Design review: a minibinder against a gammaproteobacterial heat shock protein

The binder covered a strongly basic surface of a heat shock protein from Gammaproteobacteria. One part of this surface consisted of helices and adjoining loops, with lysines and arginines around a tryptophan. The other was a loop carrying further arginines and a pair of prolines. All structures and binding effects described here were computed, and none was measured.

Target sequence, possibly a single domain of the protein: MKEKPAVEVRLDKWLWAARFYKTRALAREMIEGGKVHYNGQRSKPSKIVELNATLTLRQGNDERTVIVKAITEQRRPPARQPCCMKRLRKV

Starting binder, 87 residues: SEEELEEKIKDVREDFKDILKQIEELVEEGLVPPEFKDRAEKVYQEMIEEEKSYKDKSEFLKRMQSKVESLEDFIETIEEYLAEAEQ

The predicted pose of the binder on its target:
């Protein structure tokens, strides 16, 4: 019996669902290409995401650090996407 | 390798399922007509039947990827429309 959210979510799916990448395939490419670090380490697209994990995402010349605040597998339209992460990016 | 190809096919199959679920949610919210979900599900079932008879896994993967990409493009168009409506 699991007490966590009803579903375990892969890193590639979570990044897609949270709208960091437009497609799940792109999320997998970025993870495999070393553009995404999970708690400071390269990871596999199949890594199961944990609450409060720290993700480092590189997009072009930009780098973002985010903390996972919800385990979600649903990619909702932008107008209806609840916040599922806390961004630690400092200006 | 054959193992890498099978892994990619599994990934794309899951991508297709995720897209179907996303479409279902859009239908439930009244943003996409139910007929589109029915058509997308039919396409998925046709691909699953085709998987049983194809002889070239690389070619099957390309076909599956193409169908997923077409659906993703459609959804992106809807989402861009919704985002503009918010502004």

In the starting model, binder helix 1 presented a row of aspartates to the target. Asp11 formed a salt bridge with target Arg28, Asp15 with Arg24 and Arg28, and Asp18 with Lys13 and Arg24. Further along, binder Glu25 hydrogen-bonded to target Gln74, and Leu26 rested on Pro77. From binder helix 3, Glu72 lay against target Thr23, Glu76 paired with Lys22, and Glu79 paired with Arg19 while touching Pro78. Each design was made from the best one so far, called the template, and compared with it.

The first design combined aspartate 11 to phenylalanine with isoleucine 75 to valine, and it underperformed in silico. Binder Asp11 had lain against target Arg28 and paired with its charge, whereas Ile75, in helix 3, had no stable contact with the target. Phenylalanine cannot form a salt bridge, but the design could not be placed reliably on the target, and this comparison alone did not separate the two mutations.

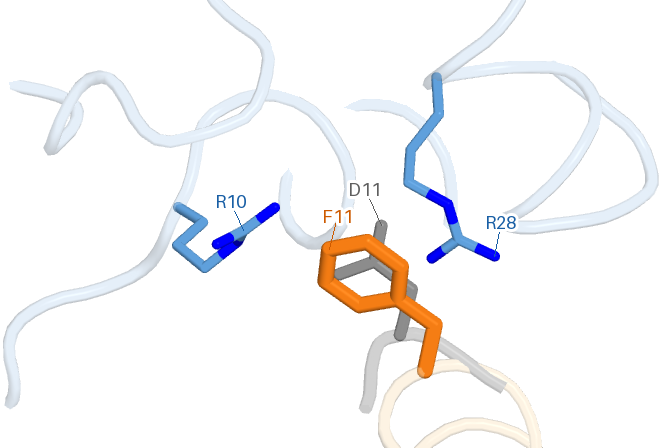
Aspartate 11 to phenylalanine, with the old side chain in gray, the new one in orange, and target Arg10 and Arg28 in blue. The close-ups each come from a single predicted structure, whose polar contacts are dashed; the text goes by what most predictions agree on, which may be fewer bonds.

With glutamate 86 to threonine, predicted affinity fell. Binder Glu86, near the end of helix 3, had only grazed target Ala79, and the new complex was too uncertain to interpret. So faint a contact did not explain the result, although removing a negative charge near a basic surface may have mattered.

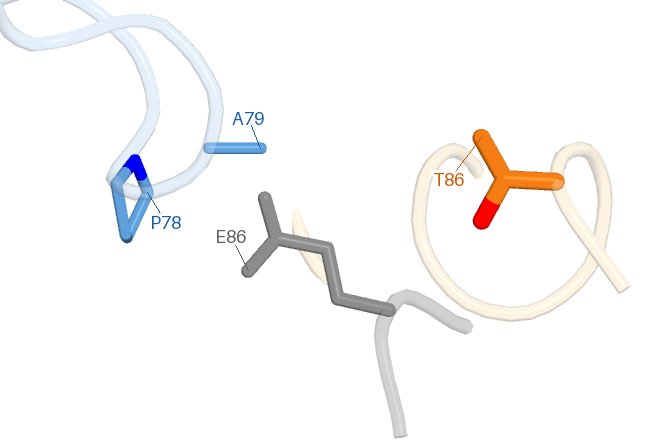
Glutamate 86 to threonine, overlaid on the template's pose, with target Pro78 and Ala79.

Aspartate 15 to serine gave a far poorer predicted binder. From helix 1, Asp15 had bridged target Arg24 and Arg28. Serine is shorter and neutral, so it probably could not hold these arginines as a carboxylate did, though no dependable binding mode emerged to confirm this.

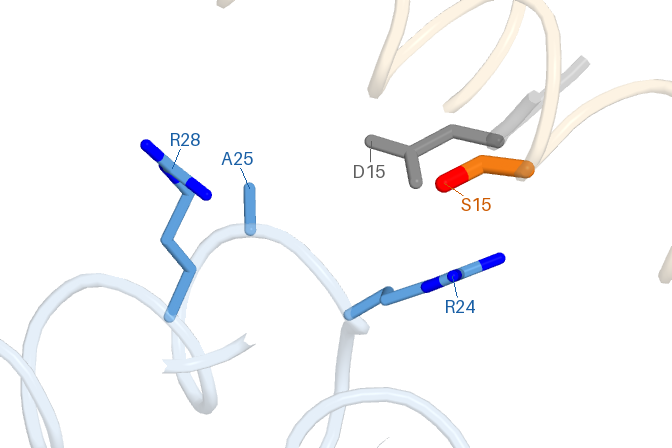
Aspartate 15 to serine, beside target Arg24, Ala25 and Arg28.

Changing aspartate 18 to tryptophan was expected to hurt binding. The aspartate had sat against target Trp16 while forming salt bridges with Lys13 and Arg24. A large neutral ring offers more surface but no charge to complement those residues, which may have been the cost. The variant's position on the target was uncertain.

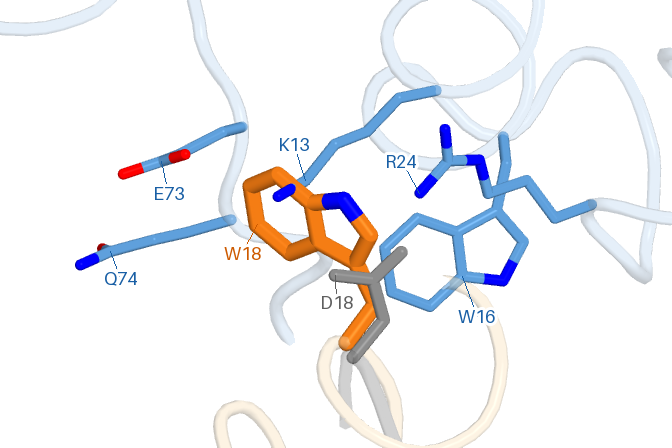
Aspartate 18 to tryptophan, overlaid on the template's pose, with target Lys13, Trp16, Arg24, Glu73 and Gln74.

Glutamate 86 to isoleucine underperformed in silico. The native glutamate's light touch on target Ala79 again explained little, and the new contacts could not be established. Since both a polar and a hydrophobic replacement had lost ground, the cause may have been something they shared: the missing charge, or a beta-branched shape that helices tend to disfavor.

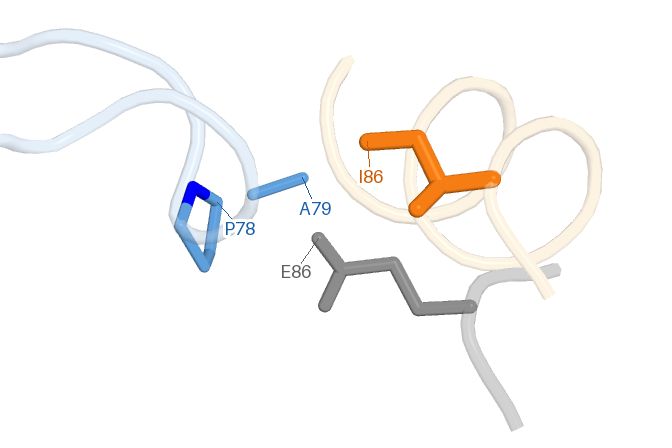
Glutamate 86 to isoleucine, superimposed on the template's pose near target Pro78 and Ala79.

Mutating aspartate 18 to glutamate lowered predicted affinity. This kept the charge and added just one methylene group, yet the binder no longer had a well-defined placement. The site formed by target Lys13, Trp16 and Arg24 therefore seemed sensitive to the reach of the side chain.

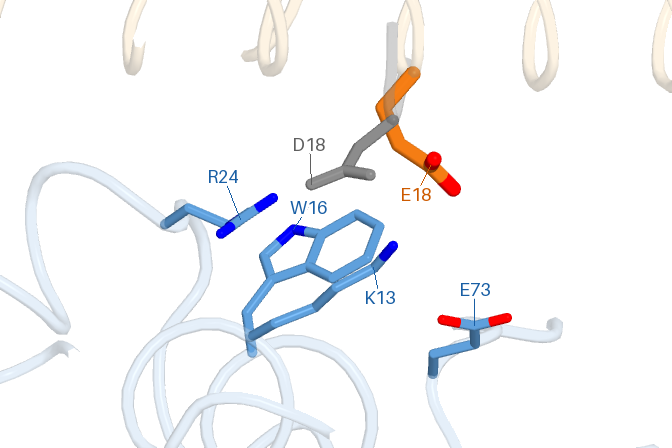
Aspartate 18 to glutamate, among target Lys13, Trp16, Arg24 and Glu73.

A design pairing glutamate 14 to aspartate with aspartate 18 to tryptophan was a poorer predicted binder. Binder Glu14, in helix 1, had made no consistent target contact, while the tryptophan again removed the partner of target Lys13 and Arg24. No trustworthy complex was obtained. The tryptophan had already underperformed alone, and shortening residue 14 did not rescue it.

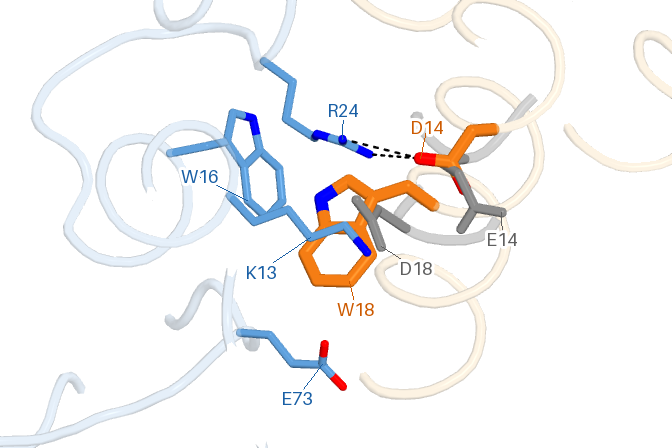
Aspartate 18 to tryptophan and glutamate 14 to aspartate, with target Lys13, Trp16, Arg24 and Glu73.

Aspartate 15 to arginine was expected to hurt. It put a positive charge where the binder had paired with target Arg24 and Arg28, so repulsion was plausible, although the bound arrangement was unresolved. Serine had done more damage without reversing the charge, which pointed to loss of the carboxylate as the common problem.

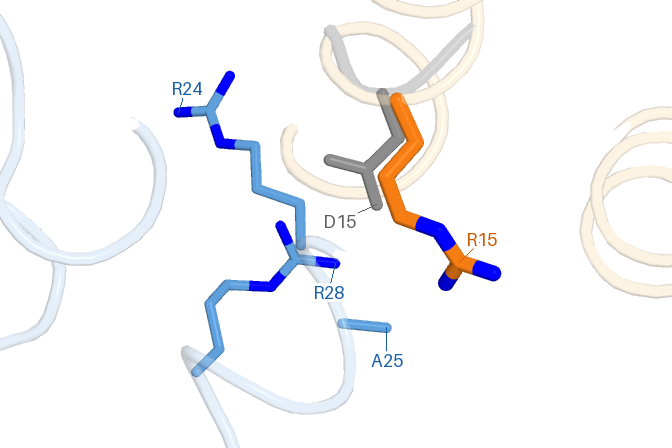
Aspartate 15 to arginine, overlaid on the template's pose, with target Arg24, Ala25 and Arg28.

After aspartate 18 to glutamine, predicted affinity fell. An amide can form hydrogen bonds but cannot replace the salt bridges to target Lys13 and Arg24, and the model gave no clear view of what it did instead. Taken with tryptophan and glutamate, this suggested that the position needed a side chain both short and acidic.

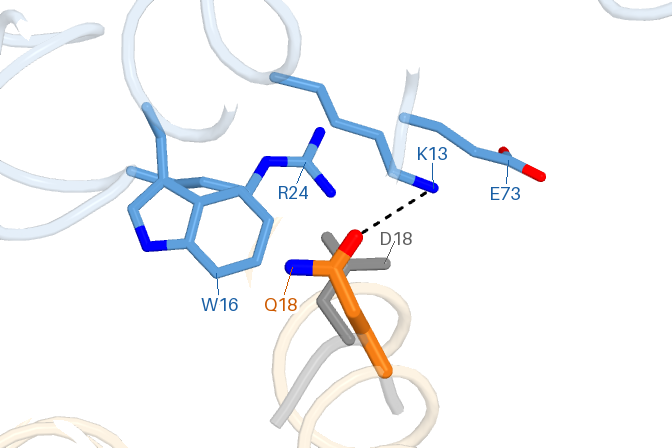
Aspartate 18 to glutamine, beside target Lys13, Trp16, Arg24 and Glu73.

Glutamate 29 to arginine, together with glutamate 76 to phenylalanine, underperformed in silico. Binder Glu29, in helix 1, had only brushed target Pro77 and Arg80, whereas Glu76 had formed a salt bridge with target Lys22. Both mutations made the binder less negative, and with no reliable structure of the complex, neither could be singled out. The starting design remained the template.

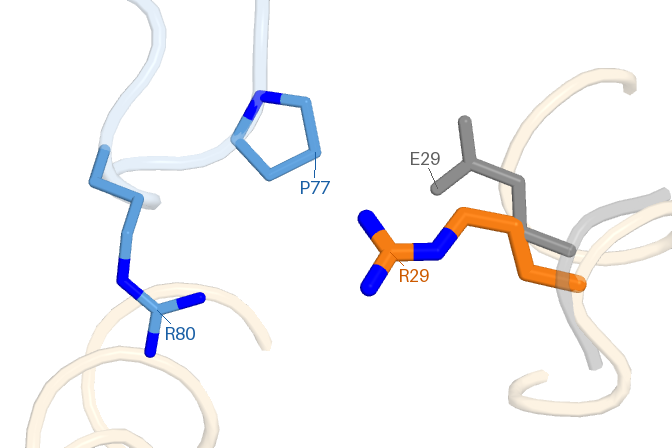
Glutamate 29 to arginine, near target Pro77 and Arg80.

Isoleucine 75 to valine, on its own, gave a far better predicted binder. Neither residue made a lasting contact with the target, so the contacts did not explain the gain. Removing a methyl group may have changed how helix 3 settled against the rest of the binder. This design became the template, and it implicated the phenylalanine at position 11 in the first design's loss.

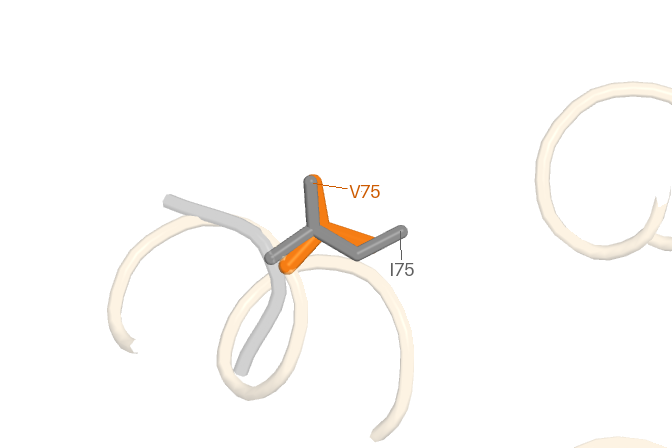
Isoleucine 75 to valine, with no target residue near enough to be drawn.

With glutamine 22 to tyrosine, predicted affinity rose. In helix 1, Gln22 had leaned on target Arg75, and the tyrosine extended that contact to Arg76. A broad aromatic ring can lie along arginine side chains, which probably suited this loop. Elsewhere, binder Glu14 gained a salt bridge with target Arg24, Asp15 regained its starting one with the same arginine, and the binder's loop residue Leu31 settled against target Pro77. Tyr22 was carried forward with Val75.

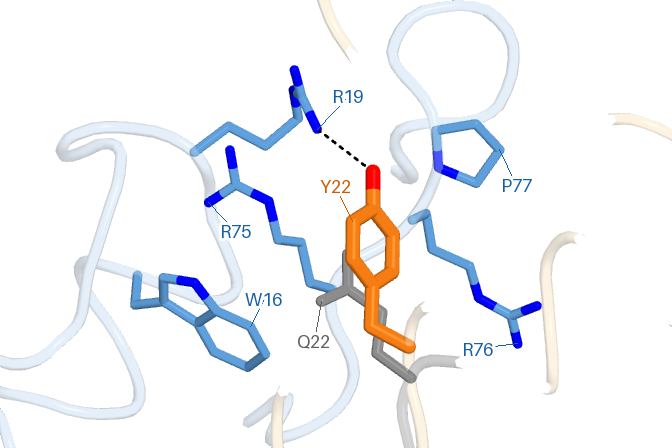
Glutamine 22 to tyrosine, with target Trp16, Arg19, Arg75, Arg76 and Pro77.

On this template, aspartate 11 to phenylalanine alone caused a large fall in predicted affinity. The ring touched target Arg24, Ala25 and Arg28, but the salt bridge to Arg28 was gone. Binder Asp15 also lost its bridges to Arg24 and Arg28, and Glu25 lost its hydrogen bond to target Gln74. Wider nonpolar contact apparently could not make up for a disrupted network of charges.

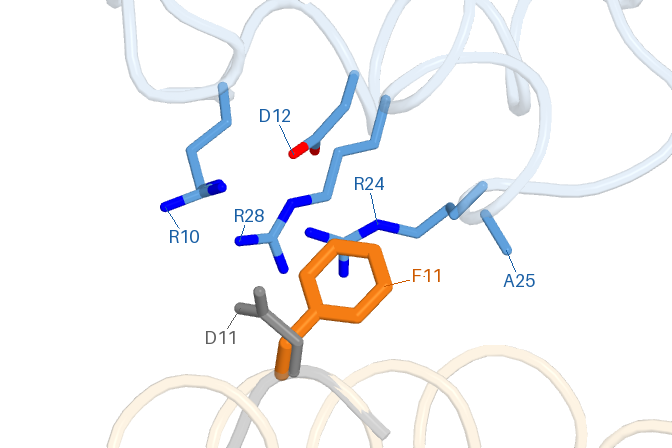
Aspartate 11 to phenylalanine, with target Arg10, Asp12, Arg24, Ala25 and Arg28.

Combining aspartate 11 to tyrosine with leucine 31 to histidine produced a poorer predicted binder. Tyr11 stayed against target Arg28 but made no salt bridge. His31 only skimmed target Pro77 and Arg80, where the leucine had sat against the proline. Either loss could have contributed.

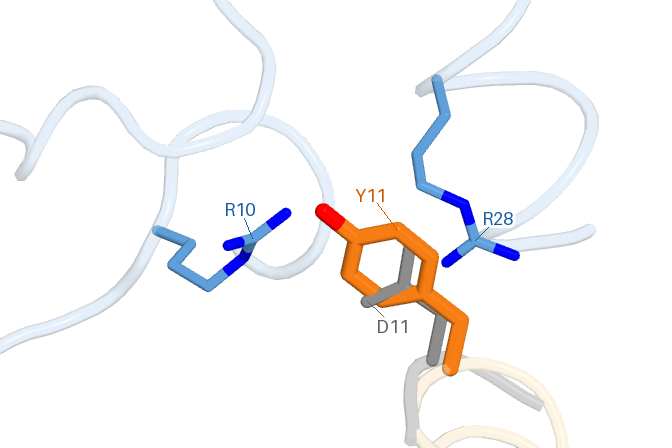
Aspartate 11 to tyrosine, beside target Arg10 and Arg28.

Glutamate 72 to aspartate left predicted affinity essentially unchanged. Both acids rested on target Thr23 from helix 3, suggesting that this contact tolerated a shorter side chain. The template kept Glu72.

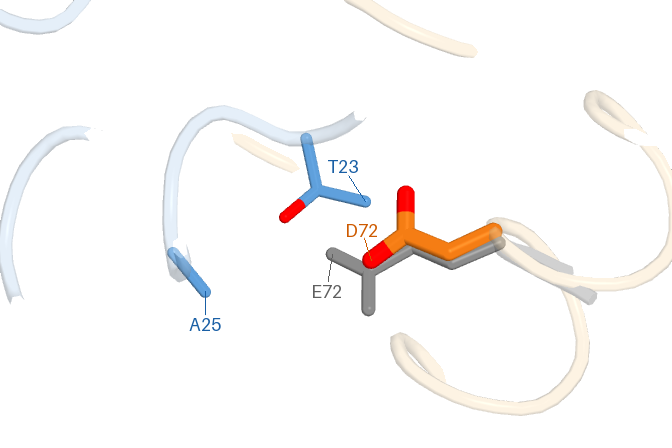
Glutamate 72 to aspartate, near target Thr23 and Ala25.

Aspartate 11 to lysine underperformed by a wide margin in silico. The lysine still touched target Arg28, but set a like charge beside it. Binder Asp15 lost its bridge to target Arg24 and Tyr22 lost contact with Arg76, although Glu79 gained contact with Pro78. Every replacement at position 11 had removed the acid facing Arg28, the simplest explanation for their shared outcome.

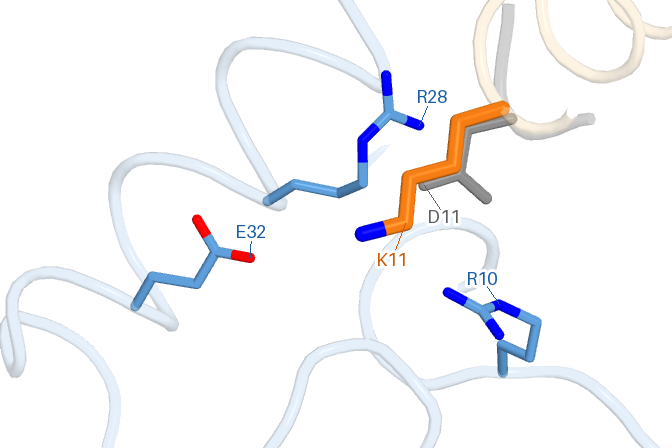
Aspartate 11 to lysine, with target Arg10, Arg28 and Glu32.

Tyrosine 22 to lysine was expected to hurt greatly. The ring had lain against target Arg75 and Arg76, and the lysine design could not be positioned with any certainty. A flexible, positive side chain probably gave up that packing while adding repulsion from the arginines.

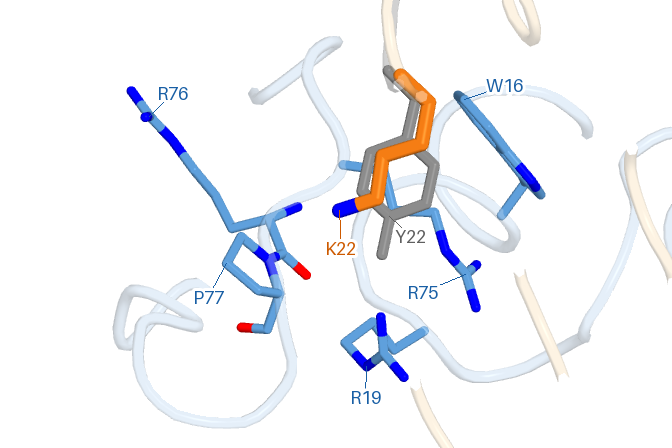
Tyrosine 22 to lysine, overlaid on the template's pose, with target Trp16, Arg19, Arg75, Arg76 and Pro77.

Changing tyrosine 22 to methionine gave a much poorer predicted binder. Like the original glutamine, methionine reached target Arg75 but not Arg76. Binder Leu31 also came away from target Pro77, and Leu82 from Pro78. Hydrophobicity alone seemed insufficient here, and the ring's breadth may have helped seat the whole target loop.

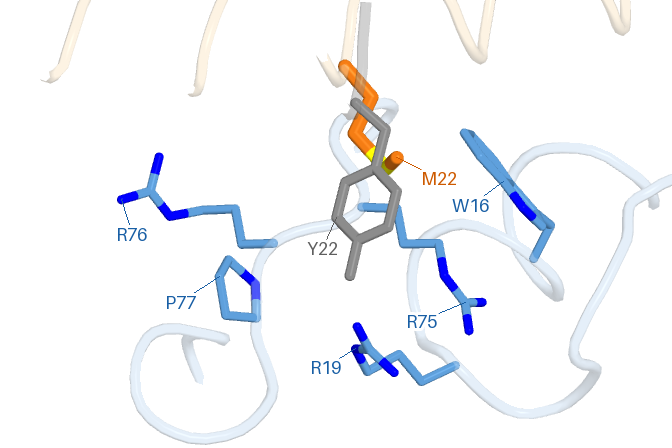
Tyrosine 22 to methionine, among target Trp16, Arg19, Arg75, Arg76 and Pro77.

Leucine 82 to valine, made together with alanine 83 to leucine, outperformed the template in silico. In helix 3, Leu82 had covered target Pro78 while Ala83 had no persistent contact. Afterwards, Val82 only grazed target Pro77, Leu83 took over Pro78, and binder Glu79 also came against that proline. The nonpolar ring may have been better covered from position 83, but neither mutation was tested alone. Both were kept.

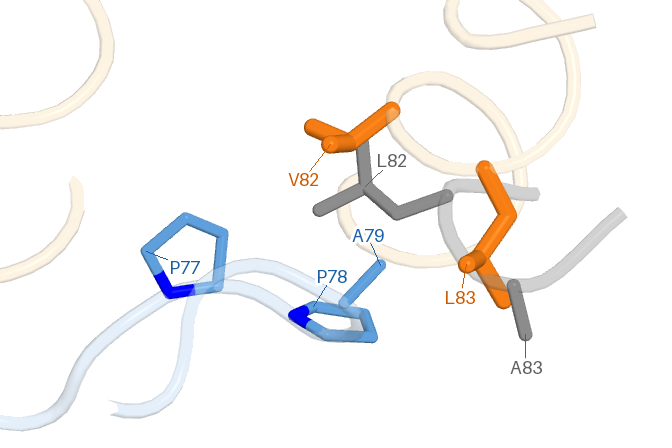
Leucine 82 to valine and alanine 83 to leucine, with target Pro77, Pro78 and Ala79.

That design was the best overall and a far better predicted binder than the start, with a confidently modelled interface. It carried glutamine 22 to tyrosine, isoleucine 75 to valine, leucine 82 to valine and alanine 83 to leucine.

Final binder: SEEELEEKIKDVREDFKDILKYIEELVEEGLVPPEFKDRAEKVYQEMIEEEKSYKDKSEFLKRMQSKVESLEDFVETIEEYVLEAEQ

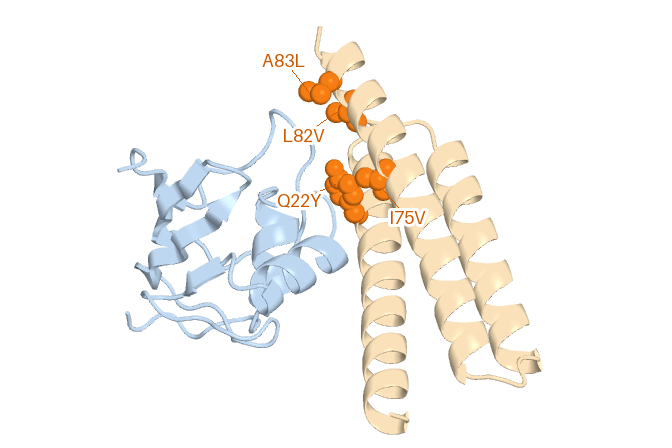
The whole final complex, with the target in pale blue, the binder in pale orange, and side chains that differ from the start as orange spheres.

The predictions favored a binder that met this target's basic helices with acids: Asp11 against target Arg28, Asp15 against Arg24 and Arg28, and Asp18 against Lys13, Trp16 and Arg24. At position 18, even glutamate fell short. Binder glutamates extended the pattern in the final model, with Glu14 pairing with target Arg24, Glu79 with Arg19 and Arg75, and Glu86 with Arg80. Position 72 accepted either acid.

Against the target's arginine and proline loop, the predictions favored a tyrosine ring at binder position 22, spanning Arg75 to Pro77. Leucines at 26 and 31 covered Pro77, and Leu83, introduced with Val82, covered Pro78. Valine was strongly preferred to isoleucine at 75 despite having no stable target contact. The changes to avoid, on these predictions, were trading interface acids for neutral, aromatic or positive side chains, and replacing the ring at 22 with a flexible chain.